# A minibinder against a DNA polymerase beta domain from Pyrodictiaceae

The target was a DNA polymerase beta domain protein region from the archaeal family Pyrodictiaceae.

Target sequence: MVDKIDVLMAKWFYELRDTWREAARIVARAAKRLYPDARVYLIGSVAEGTFTATSDLDILVVLPRDPDPRERLEAKTRILLTAFDEGLPLHYPVDLHVVGPKGFERYKRHAKRMIPLDH

The binder was a 70-residue miniprotein.

Starting design: MLKFDIDDFDDEFDDDDIELVKRLVREWLERYFGRNKGIDPDMKIRLIFYNGRIYVKVIDGDEEITRFIL

The site lay mainly along a target helix running from Arg70 to Asp85, with charged side chains flanking Leu73, Thr77, Leu80, Leu81 and Phe84. The target's Leu90 and His91 followed in a loop, and its Val94 in a strand. The binder faced this surface chiefly with its first helix and fourth strand. All structures and binding outcomes described here were computed rather than measured.

## The aromatic position in the first helix

In trial 1, Trp28Phe was predicted to boost binding. The tryptophan had lain against the target's Leu81, Phe84, Asp85 and Leu90, hydrogen bonding to Asp85 and the Leu81 backbone. Phenylalanine gave up those bonds but kept the same neighbors, which suggested that the fit of a nonpolar ring mattered more here. Elsewhere, binder Arg53 gained a salt bridge to target Asp95, and binder Thr66 met target Leu90. This became the best design so far.

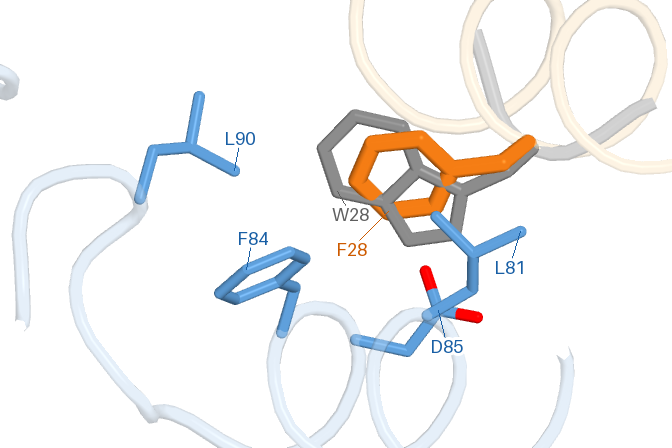
Trp28Phe beside target Leu81, Phe84, Asp85 and Leu90, with the old side chain in gray, the new one in orange and target residues in blue. These views use one predicted model apiece and draw its polar contacts as dashes; the text follows the consensus of the predictions, so the two can differ.

## The fourth strand and the neighboring helix

Trial 2 combined Leu20Tyr with Leu70Met, and predicted affinity fell. The tyrosine kept the leucine's contact with target Glu74 and added Arg70, while the methionine added target Thr77 to Leu80 and Leu81. Other contacts rearranged, with binder Asp14 losing its salt bridge to target Arg70 and binder Leu24 leaving target Arg78. Neither change could be blamed alone, and both were dropped.

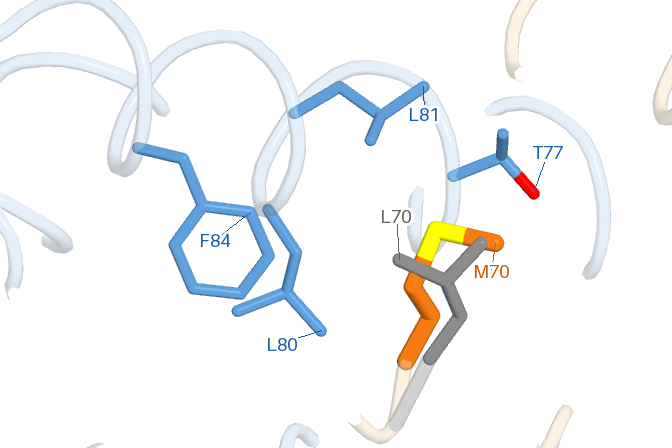
Leu70Met with target Thr77, Leu80, Leu81 and Phe84.

Leu70Gln, in trial 3, was predicted to diminish binding and was not kept. The glutamine hydrogen bonded to target Thr77 but abandoned Leu80 and Leu81. The binder also shifted, and its Arg53 lost the target's Val94 backbone and Asp95. A polar amide was probably a poor substitute for leucine against that greasy patch.

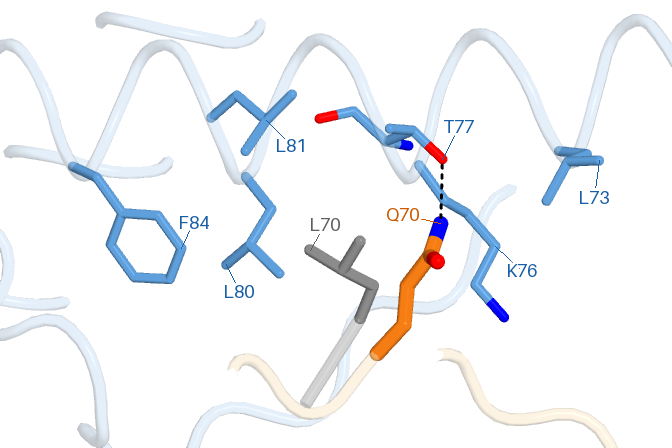
Leu70Gln with target residues including Thr77, Leu80 and Leu81.

Trial 4 made Phe68Leu, which ranked about level with the best design so far and was set aside. Leucine still reached the target's Phe84 and Leu90, so an aromatic ring seemed dispensable here. Salt bridges to target Arg70 and Asp95 disappeared without an evident net cost.

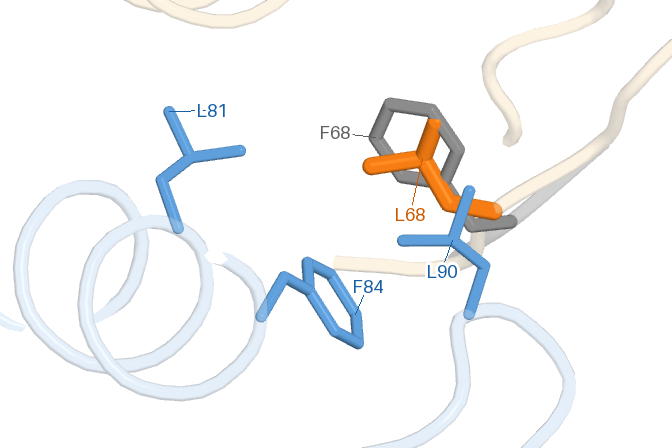
Phe68Leu with target Leu81, Phe84 and Leu90.

With Tyr32Phe and Phe68Trp in trial 5, the design was predicted to bind more weakly. Position 32 still touched target Leu90, and position 68 still touched Phe84 and Leu90. However, binder Thr66 lost target Leu90, and binder Arg53 lost its hydrogen bond to the target's Val94 backbone. The larger indole may have crowded the site, but its effect was not isolated, and the pair was discarded.

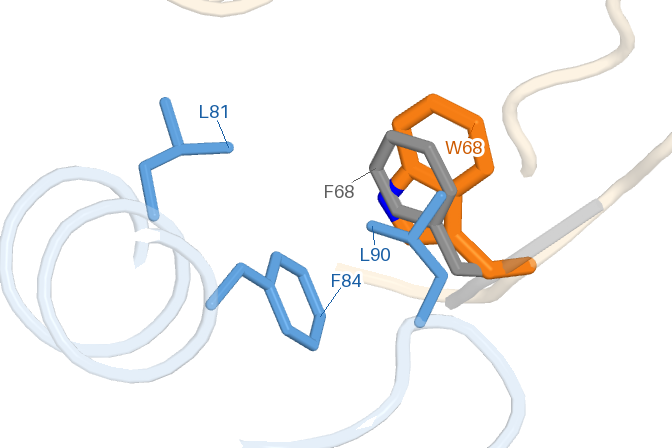
Phe68Trp with target Leu81, Phe84 and Leu90.

## The rim of the interface

Asp14Glu left predicted affinity essentially unchanged in trial 6 and was not adopted. The aspartate in this binder loop had formed a salt bridge with target Arg70, whereas the longer glutamate found no lasting partner. That ion pair appeared to contribute little, perhaps because water competed for it.

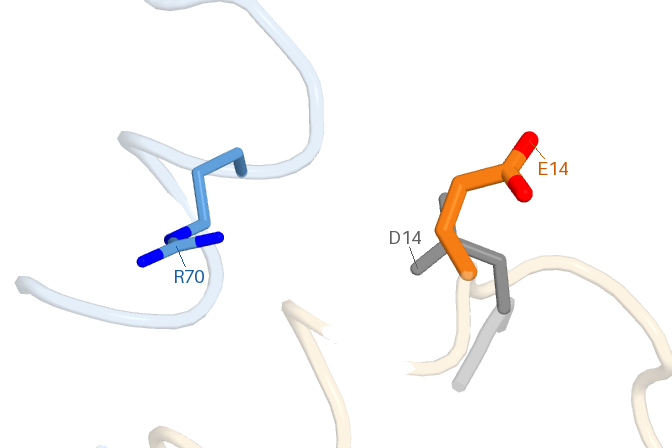
Asp14Glu with target Arg70.

Trial 7 paired Phe33Leu with Ile69Leu and was computed to be neutral, so neither was retained. Position 33 had no persistent target contact with either side chain. Position 69 went from grazing the target's Leu80 and Phe84 to grazing only Phe84, leaving little at stake.

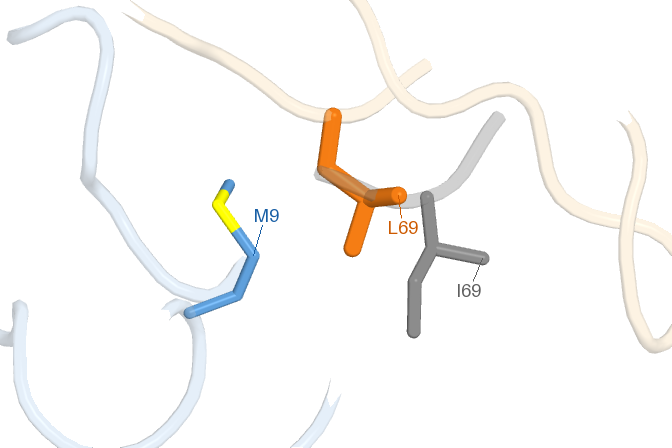
Ile69Leu with target Met9.

## Along the face of the first helix

In trial 8, Leu24Ala was predicted to diminish binding sharply and was rejected. The leucine had rested against the target's Thr77 and Arg78, near the middle of the site. With alanine, the binder could no longer be placed reliably. A methyl group was presumably too small to fill the space between the helices.

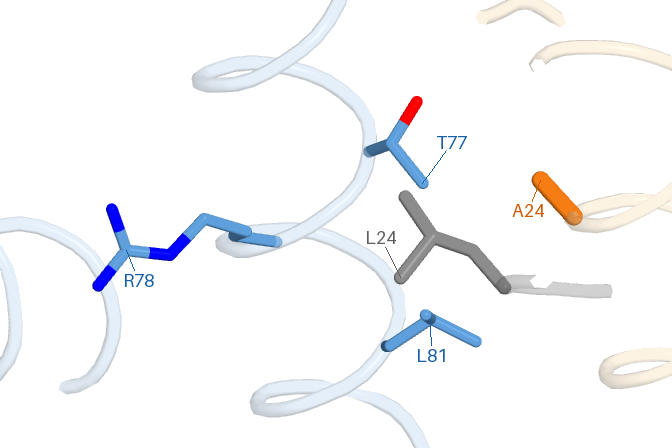
Leu24Ala with target Thr77, Arg78 and Leu81.

Val21Ile and Tyr32Trp, together in trial 9, ranked about the same as the best design so far and were left behind. Isoleucine added target Thr77 to the valine's contact with Leu73, and tryptophan added target Phe84 to the tyrosine's contact with Leu90. The extra bulk was accommodated without any predicted gain.

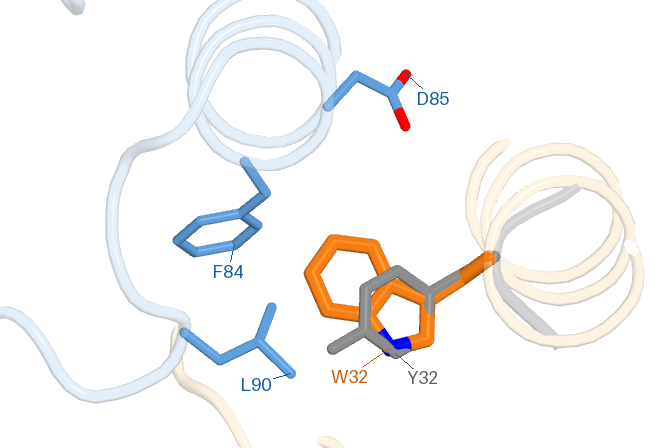
Tyr32Trp with target Phe84, Asp85 and Leu90.

Trial 10 introduced Asp14Trp with Leu20Tyr, and predicted affinity fell steeply. Tryptophan lost the salt bridge to target Arg70 and made no stable contact instead. Tyrosine reached target Arg70 and hydrogen bonded to Glu74, which the leucine had simply touched, and the binder moved on the target. Both designs carrying Tyr20 had now ranked lower, hinting that the ring was too bulky, although it was never tested alone. The pair was dropped.

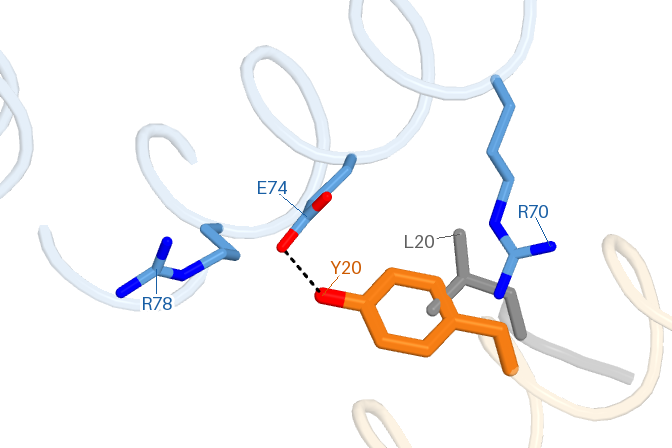
Leu20Tyr with target Arg70, Glu74 and Arg78.

The combination of Leu24Ser and Arg31His in trial 11 was computed to be strongly unfavorable and was discarded. The leucine had covered target Thr77 and Arg78, and the arginine had paired with target Asp85. No trustworthy binding arrangement remained. Given the alanine result, shrinking position 24 could have been enough to explain this, so the histidine's share stayed unknown.

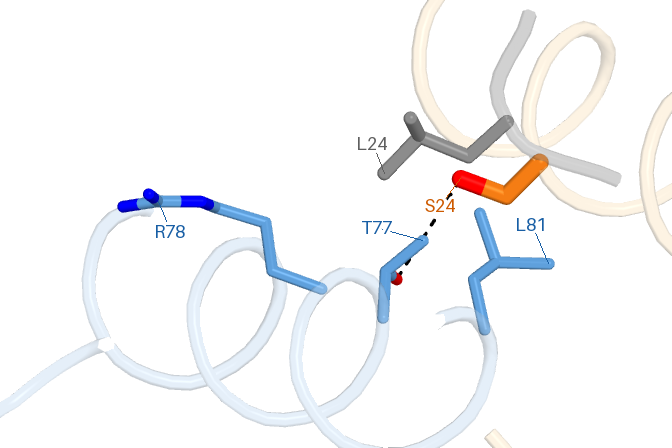
Leu24Ser with target Thr77, Arg78 and Leu81.

In trial 12, Leu20Lys ranked far lower and was not kept. The leucine had lain against target Glu74, so lysine might have seemed a natural partner, yet the modelled complex became too uncertain to interpret. The position probably needed compact, nonpolar bulk, and a positive charge would also have sat near target Arg70.

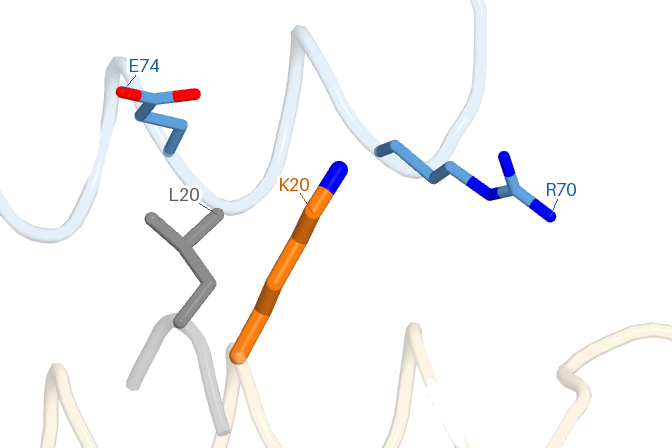
Leu20Lys with target Arg70 and Glu74.

## The ends of the first helix and their loops

Arg35Ala, in trial 13, made little difference to predicted binding and was passed over. It removed a salt bridge from this binder loop to target Asp85, and binder Thr66 lost touch with target Leu90. As at position 14, a peripheral ion pair seemed expendable.

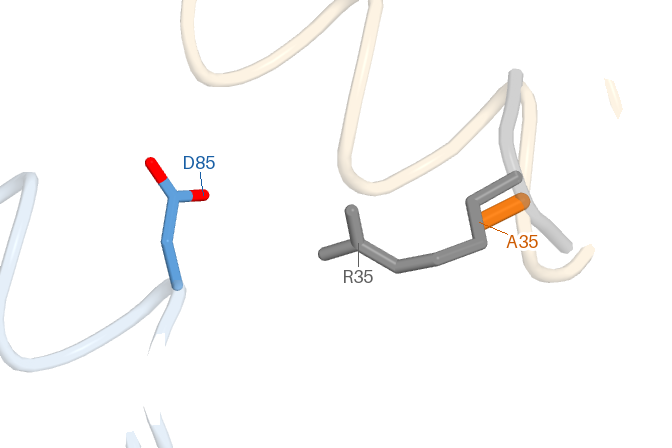
Arg35Ala with target Asp85.

Trial 14 brought in Asp11Pro and Leu29Val, and predicted affinity rose. Neither position made a sustained target contact before or after. The binder settled differently, bringing its Leu20 against target Leu73 and its Phe68 against target Leu81, while its Arg53 let go of target Val94 and Asp95. Proline may have stiffened its loop, or valine may have altered how the helix sat within the binder, but the two could not be separated. Both were carried forward in the new best design so far.

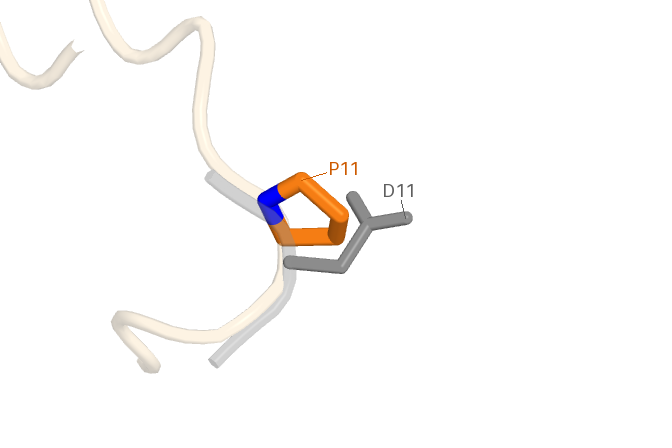
Asp11Pro, with no target residue close enough to be drawn.

In trial 15, Asp16Glu was computed to be neither favorable nor unfavorable and was not retained. Glutamate preserved the salt bridge to target Arg70 and also lay along that side chain. Either acid apparently served.

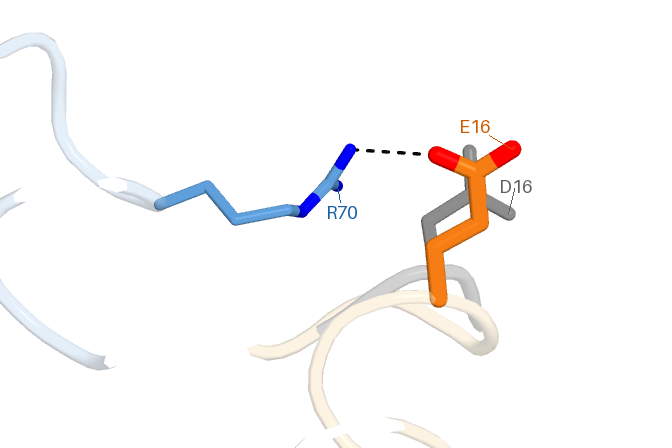
Asp16Glu with target Arg70.

## The fourth strand and the target's loop and strand

Trial 16 tested Asp16Glu with Thr66Glu, and predicted affinity held about steady. Glu16 behaved as before. Glu66 kept the threonine's contact with target Leu90 and added a hydrogen bond to His91, which perhaps only replaced a bond to water. The pair was not adopted.

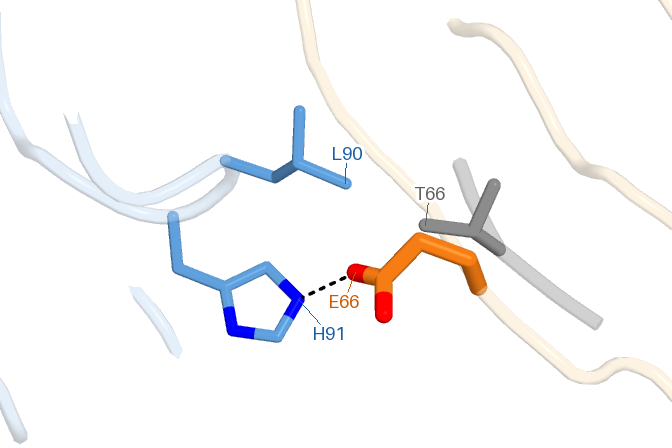
Thr66Glu with target Leu90 and His91.

Thr66Glu with Ile69Arg, in trial 17, ranked on a par with the best design so far and was set aside. Glu66 again bonded to target His91. Where isoleucine had only brushed target Leu80, arginine formed a salt bridge with Asp56 and a hydrogen bond to the Val94 backbone. Binder Tyr50 and Arg53 picked up target Val2 and Asp95, respectively, but binder Leu70 lost target Leu80.

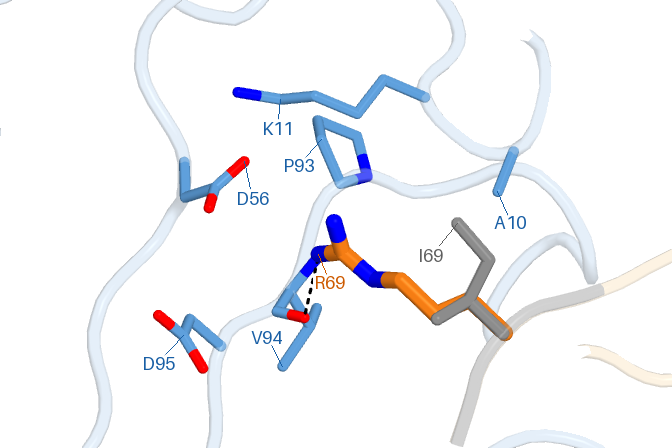
Ile69Arg with target residues including Asp56, Val94 and Asp95.

Trial 18 isolated Ile69Arg, which left predicted binding much the same and was not kept. The arginine again engaged target Asp56 and the Val94 backbone, and binder Leu70 again left target Leu80. The polar gains may have been offset by that lost nonpolar contact.

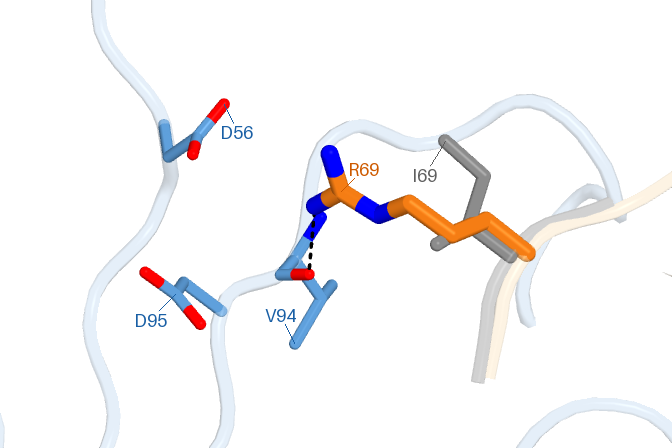
Ile69Arg with target Asp56, Val94 and Asp95.

## What this target wants from a binder

The best design overall came from trial 14 and carried Asp11Pro, Trp28Phe and Leu29Val. It was predicted to bind more tightly than the starting design, with a confidently modelled interface.

Final design: MLKFDIDDFDPEFDDDDIELVKRLVREFVERYFGRNKGIDPDMKIRLIFYNGRIYVKVIDGDEEITRFIL

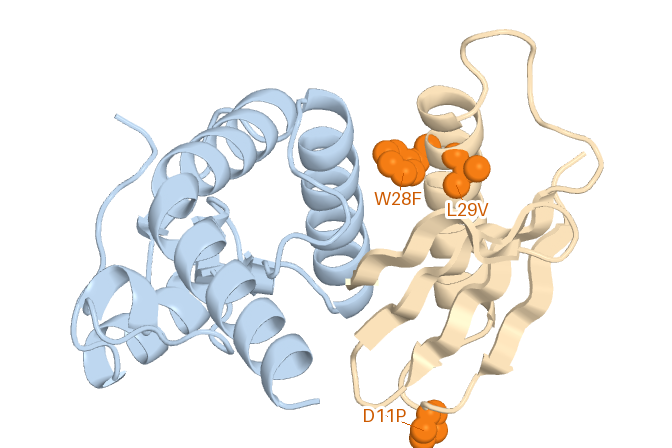
The final complex, with the target in pale blue, the binder in pale orange and the side chains that differ from the start as orange spheres.

The predictions favored a strip of nonpolar binder side chains along the target helix. They preferred leucine at position 20 against target Arg70, Leu73 and Glu74, leucine at 24 against Thr77 and Arg78, and leucine at 70 against Leu80 and Leu81. For the target patch around Leu81, Phe84 and Leu90, they favored phenylalanine over tryptophan at binder position 28 and accepted phenylalanine or leucine at 68. Pro11 and Val29 were favored as a pair, away from the contact surface.

Binder acids faced target Arg70 and binder Arg31 faced target Asp85, but adding or removing salt bridges and hydrogen bonds at the rim generally left predicted affinity unmoved. The predictions argued most clearly against a small residue at binder position 24, lysine at 20 and glutamine at 70. Tyrosine at 20 and tryptophan at 68 also looked worth avoiding, though each was tested only alongside another change.